# Side-chain replacements in a minibinder against a CopZ zinc binding domain

A binder at this site had to cover nonpolar side chains on the target's helices while accommodating the lysines, arginines and glutamates among them. The target was a CopZ zinc binding domain-containing protein from Planctomycetota, possibly a single domain of it. All structures and binding effects described here were computed, and none was measured.

Target sequence: MNKAFVREPEDTGAAHCPRCGSLGIAVGGETLTAQLTPDDRRSLPESAYYCPFPRCEVGYFDQFDRWVPSDSLLHPAWPKDPTAPICPCFGFTCEEIEADVREQSTRRVKELLARTKSAEARCTTLSPSGQCCMGEVQRYFMRLRG

Starting minibinder, 65 residues: QPPPLPKELIDLIELFIDWMDFYYEKRKRRDHGDQKNDDEDRELFRDALRMLYKELTKYRASQQQ

Predicted starting complex, target first:
């Protein structure tokens, strides 16, 4: 949501990363406040965009091409940081998905899904995109199974 | 009389059902007209169905030996 001081562009909800061109994921102030240092938070508007491209150095950017690097975030973000949890809300890792696939099990992923359905999920503050991690978990699981 | 389904296949079917239920419930809580999230959910549904179909096909082939 833009403040109406100056005529805004007609780019309704679509912003592209200034470095890689990827379509950004819109995020609000509570996500930005949780993920950014106070100085970096002040450098961006109330809402901004998350760059989802794994190999891009950009973390967050706005529609005026200002941006903050992903390596300056308060919490490491998967997949840009491959050691970060794929689901930050519960510290769930790619290794846990790999273990399920290796063991021909669904136990760990089912437990994560049950926790995500509960009131314990805090995706708007712990996820860099402000979005639920379950889609990423499903994609990773299915990629490993072939 | 057909043999019982392998535990692994049962577990996958149960996981798929749980995922679809989760996406369905999440979608109910969203405002109408969120085209990007609707498209993402559709892709995830399709991918899960394809995975289960592949696993079922492998199982059926093993039964025809």

The binder presented two helices to the target. Each variant was built from the best design so far, called the reference, and compared with it.

## W19L

W19L, in the binder's first helix, was predicted to be favorable for binding. The tryptophan had packed against target V109, L113, M134, Q138 and F141, and leucine kept L113, M134 and Q138. Binder F16 gained packing on target Q138 and binder K26 on target C132, while binder Y23 and E40 lost some packing. The smaller side chain may have let the helix settle better. This variant became the reference.

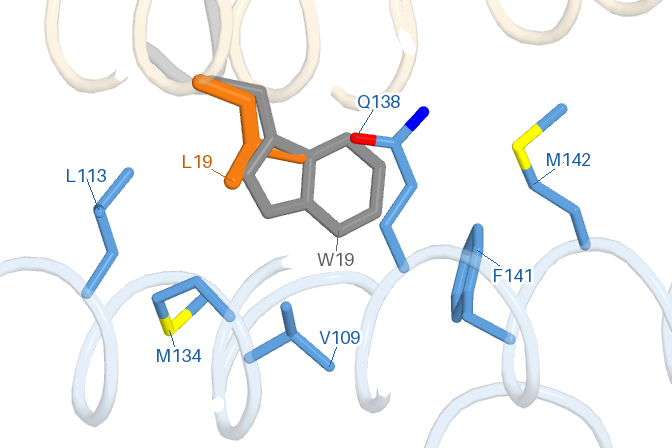
W19L beside target L113, M134, Q138 and F141, with the old side chain gray, the new one orange and target residues blue. Only one of the repeated predictions is pictured each time, with dashes for its possible hydrogen bonds; the description keeps to bonds found in a majority of the models.

## L15I

Applied to the reference, L15I strongly disfavored predicted binding. Isoleucine retained this first-helix position's contacts with target T106, V109 and K110 but not F141. Binder F16 lost its packing, and binder Y23 lost a hydrogen bond to the backbone of target M134. Since the two residues are isomers, the likely problem was shape: isoleucine branches closer to the backbone and suits helices less well.

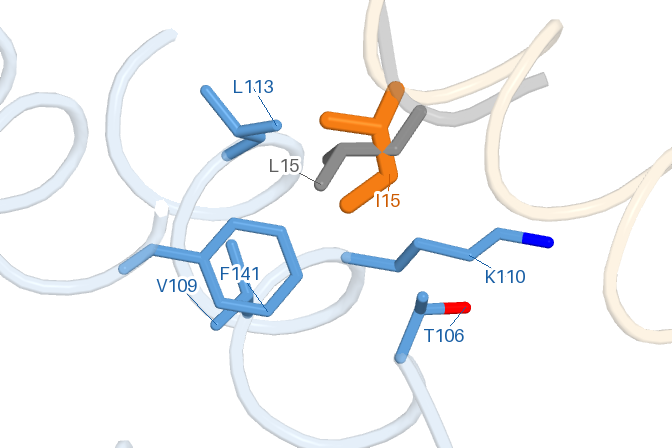
L15I with target T106, V109, K110 and F141.

## L15E

The L15E variant was expected to bind far less tightly than the reference. No reliable bound arrangement emerged, so its contacts could not be assessed. Placing a carboxylate against target V109 and F141 was plausibly too costly, even with target K110 nearby.

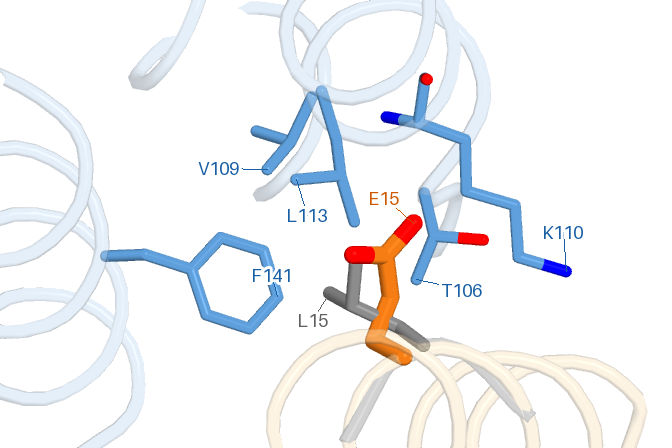
L15E, overlaid on the earlier design's pose, with target V109, K110 and F141.

## L12N

The L12N variant performed far worse than the reference in the predictions. Leucine, in the first helix, had rested on target F141 and R145, whereas asparagine only grazed them and T106. Binder F16 and K26 also lost packing. A short polar amide was probably a poor cover for the aromatic ring and the arginine's hydrocarbon stem.

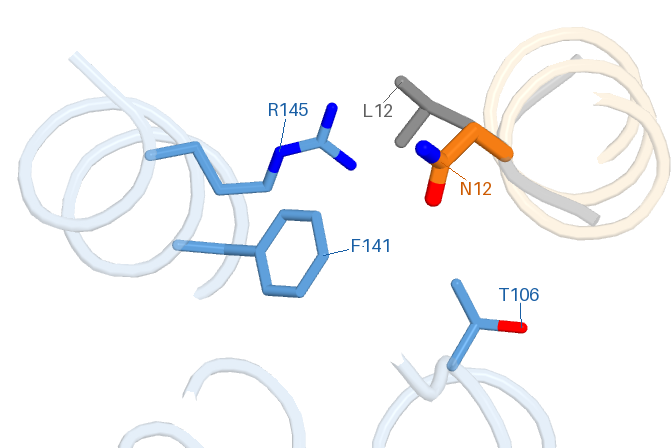
L12N with target T106, F141 and R145.

## D18S, M20L and Y23Q

Together, D18S, M20L and Y23Q were computed to be unfavorable for binding. Binder positions 18 and 20 had little target contact before or after. Glutamine at 23 preserved the tyrosine's hydrogen bond to target Q138 but lost the one to the M134 backbone. That loss was a plausible cause, although these first-helix replacements were not separated.

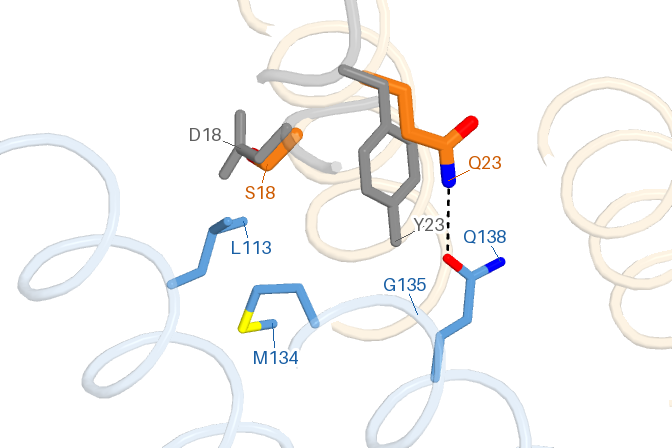
Y23Q and D18S with target L113, M134 and Q138.

## K36Q, L44S and A48L

Combining K36Q, L44S and A48L in the second helix disfavored modelled binding. Serine kept the backbone hydrogen bond between binder position 44 and target Q138 but gave up leucine's packing on G135, Q138 and R139. Binder Q36 and L48 made only glancing contacts, and binder F16, Y23 and K26 lost interactions. Reduced packing may have mattered, but no single replacement could be blamed.

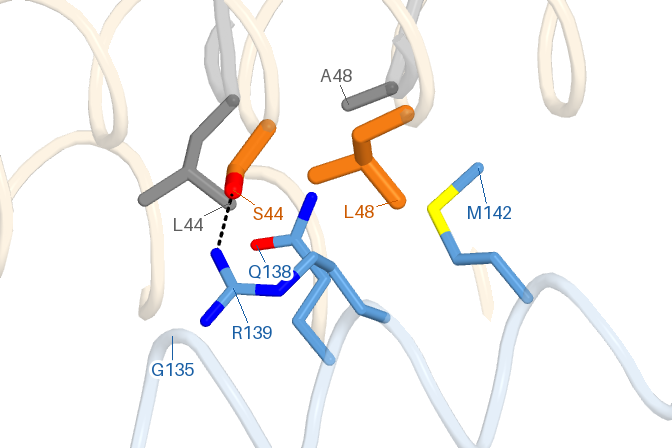
L44S and A48L with target G135, Q138, R139 and M142.

## F22H, K26R and M51F

The variant carrying F22H, K26R and M51F was predicted to bind more tightly than the reference. In the first helix, histidine kept target L113, K117 and M134 but released T116 and C132, and arginine at 26 only brushed C132 and E120. In the second, phenylalanine at 51 added target F141 to the methionine's partners, M142 and R145. Binder N37 also gained a hydrogen bond to target Q131. A ring may have suited the nonpolar surface near position 51, but the credit belonged to the set, which was carried forward.

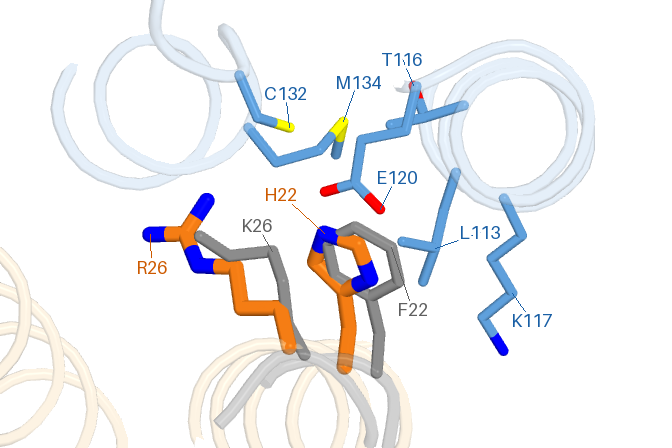
F22H and K26R with target L113, K117, E120, C132 and M134.

## K58R

The K58R variant was modelled as performing on par with the reference. The hydrogen bond from this second-helix position moved from the backbone of target R145 to that of G146. One long cationic donor apparently served as well as the other, and lysine was retained.

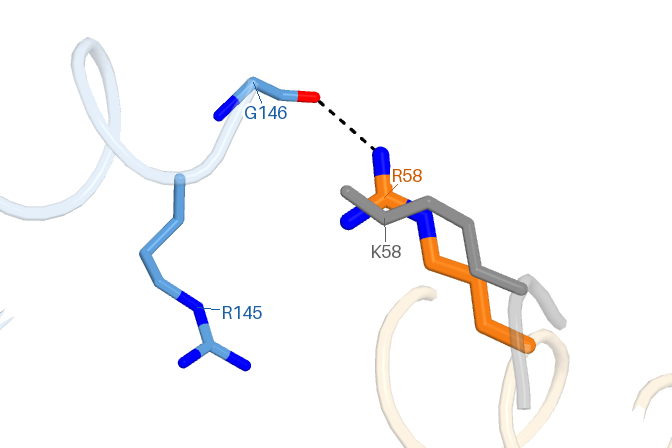
K58R with target R145 and G146.

## K36Q and N37R

The pair K36Q and N37R was favorable for predicted binding. Binder K36 had hydrogen-bonded to the backbone of target G13, and glutamine instead engaged the backbone of G24 and A26. Arginine at 37 exchanged a hydrogen bond to target Q131 for packing on it, and bonded to the backbone of target A26 and S129. These long donors seemed to link the second helix to exposed backbone in the target's strand and loops. Their contributions were not isolated, and both entered the reference.

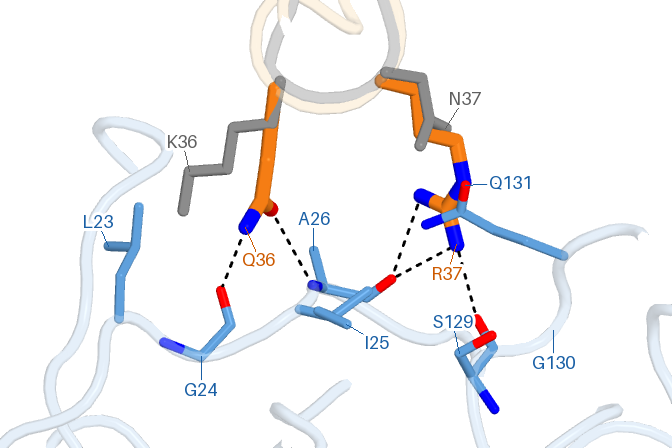
K36Q and N37R with target G24, A26, S129 and Q131.

## D11Q and L44F

Applied together, D11Q and L44F were binding-neutral in the computation. Binder position 11 remained marginal, near target T106. Phenylalanine at 44 reproduced leucine's packing on target G135 and R139 and the backbone hydrogen bond to Q138, so the extra bulk seemed to add little. The salt bridge from binder E40 to target R139 disappeared. Neither replacement was kept.

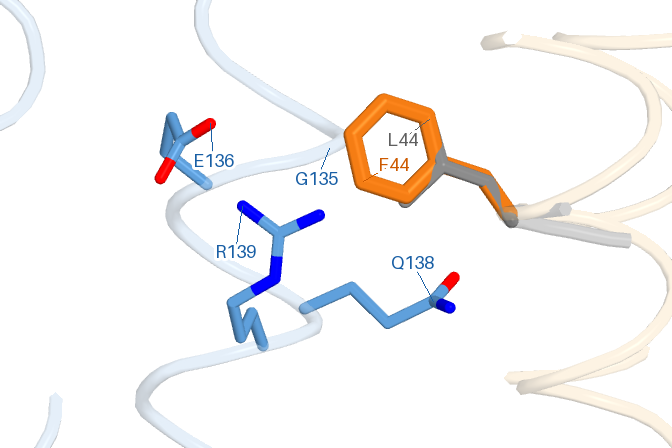
L44F with target G135, Q138 and R139.

## D11E

The D11E variant was expected to bind about as well as the reference. Both acids only skimmed target T106 from the first helix, and the added methylene found no new partner. Aspartate stayed.

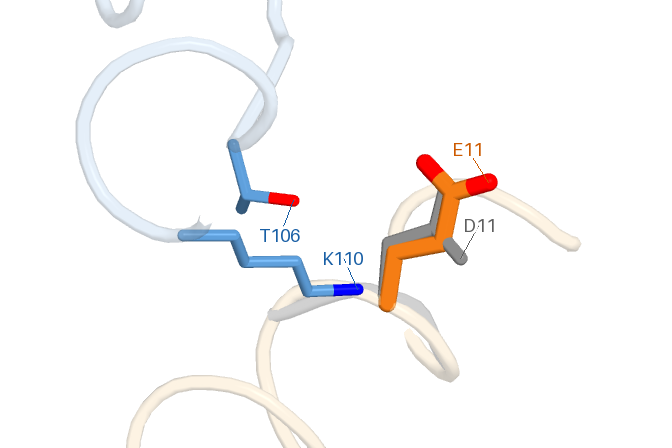
D11E with target T106 and K110.

## Y23N

The Y23N variant performed worse than the reference in the models. Asparagine still hydrogen-bonded to target Q138 but lost the tyrosine's packing on G135 and Q138 and its bond to the M134 backbone. Binder Q36 and R37 each lost a hydrogen bond to target backbone, and new packing elsewhere did not compensate. As with glutamine, an amide apparently supplied only part of what tyrosine did.

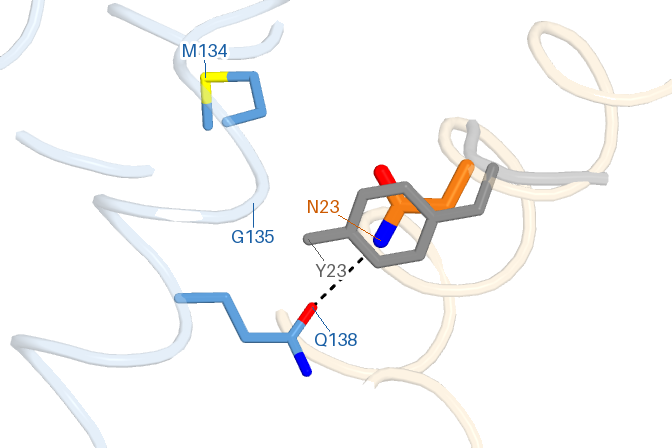
Y23N with target M134, G135 and Q138.

## Y23V, D47E and E55D

Y23V with D47E and E55D was predicted to be strongly unfavorable for binding. Valine lost the tyrosine's hydrogen bonds and made only faint contact with target G135. In the second helix, E47 packed on target M142 and D55 maintained the salt bridge to target R145. Binder E14 lost its salt bridge to target K110, and binder Q36 and R37 released target A26. Given Y23N, valine was the likeliest cause, though not an isolated one.

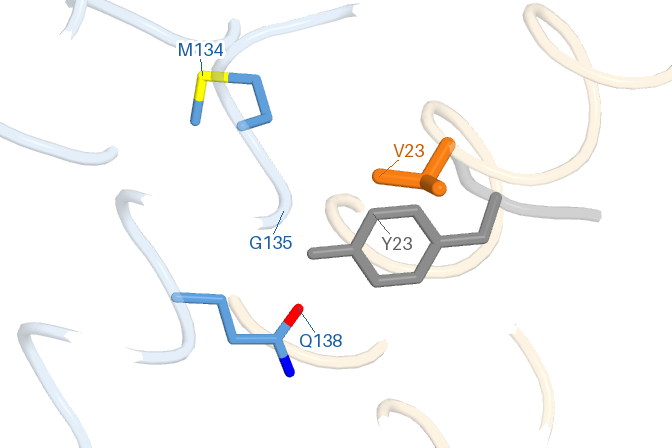
Y23V with target M134, G135 and Q138.

## E40V

Applied to the reference, E40V left predicted binding about unchanged. This second-helix glutamate had formed a salt bridge with target R139 while lying near the like charge of target E136. Valine removed both interactions, whose effects may have roughly cancelled. It was not adopted.

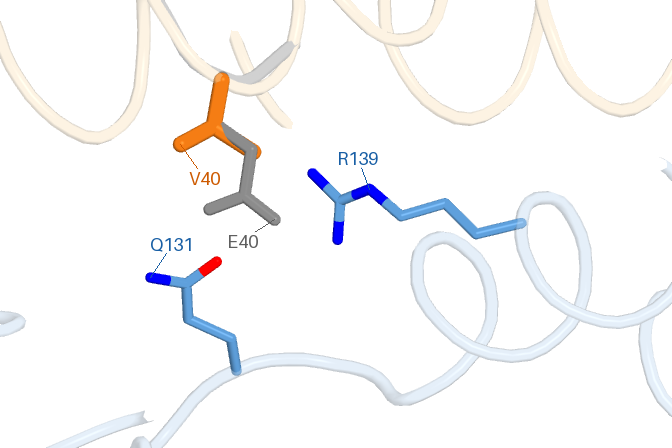
E40V with target Q131 and R139.

## E8S, H22F and F51L

The variant with E8S, H22F and F51L was computed to bind less tightly than the reference. Binder position 8 stayed peripheral, and leucine at 51 still packed on target M142 and R145. Restored phenylalanine at 22 extended from target L113 and M134 to T116, K117, E120 and C132, but binder Y23 lost its packing and binder Q36 its bond to target A26. Broader contact at one position thus did not ensure a better design, and the cause remained unresolved.

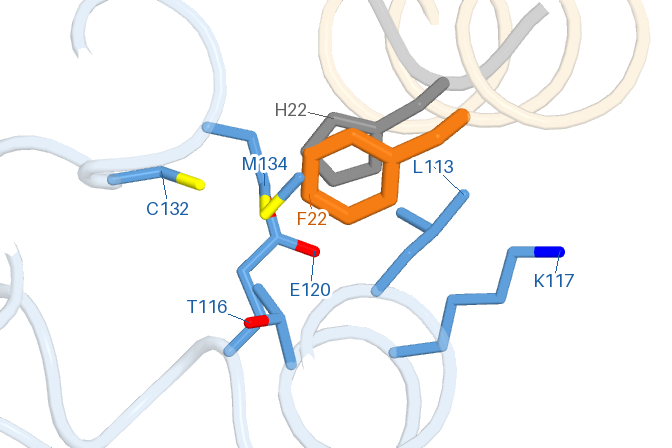
H22F with target L113, T116, K117, E120, C132 and M134.

## E8D, L15Q and F51V

The variant combining E8D, L15Q and F51V performed far worse than the reference in the predictions and had no dependable binding pose. It removed the leucine that had packed on target T106, V109 and K110, and shrank the side chain facing target M142 and R145. The earlier results at binder position 15 implicated L15Q, but the other replacements could have contributed.

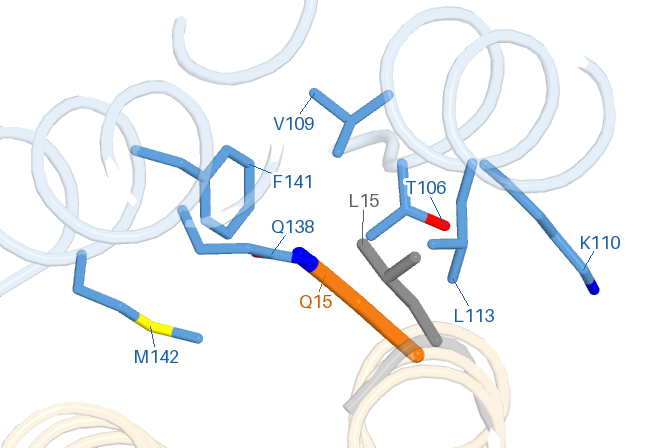
L15Q with target T106, V109, K110 and F141.

## Final design

The best design carried W19L, F22H, K26R, K36Q, N37R and M51F. It was predicted to bind far better than the starting design, with a confidently modelled interface.

Final sequence: QPPPLPKELIDLIELFIDLMDHYYERRKRRDHGDQQRDDEDRELFRDALRFLYKELTKYRASQQQ

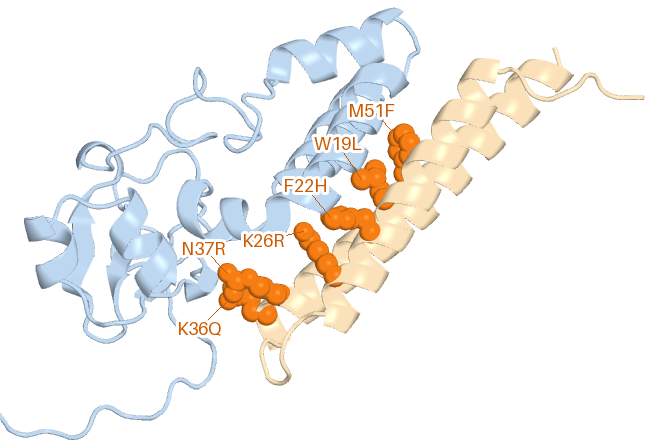
The final complex, with the target pale blue, the binder pale orange and side chains differing from the start as orange spheres.

## What the target wants from a binder

The predictions favored a closely fitted nonpolar first helix: leucine at 12 against target F141, leucine at 15 against target T106, V109 and K110, and leucine rather than tryptophan at 19 against target L113, M134 and Q138. Binder F16 packed alongside them but was never varied. Tyrosine was preferred at 23, where it combined packing with hydrogen bonds to target M134 and Q138.

In the second helix, the predictions favored Q36 and R37 as a pair of donors to target backbone, and were consistent with a large nonpolar residue at 44. F51, against target M142 and R145, was supported only together with H22 and R26. Salt bridges from binder E14, R29 and E55 to target K110, E120 and R145 completed the interface but were not tested individually.

Binder positions 11, 40 and 58 tolerated the replacements tried. The predictions argued against asparagine at 12, polar or β-branched residues at 15, and smaller substitutes for Y23.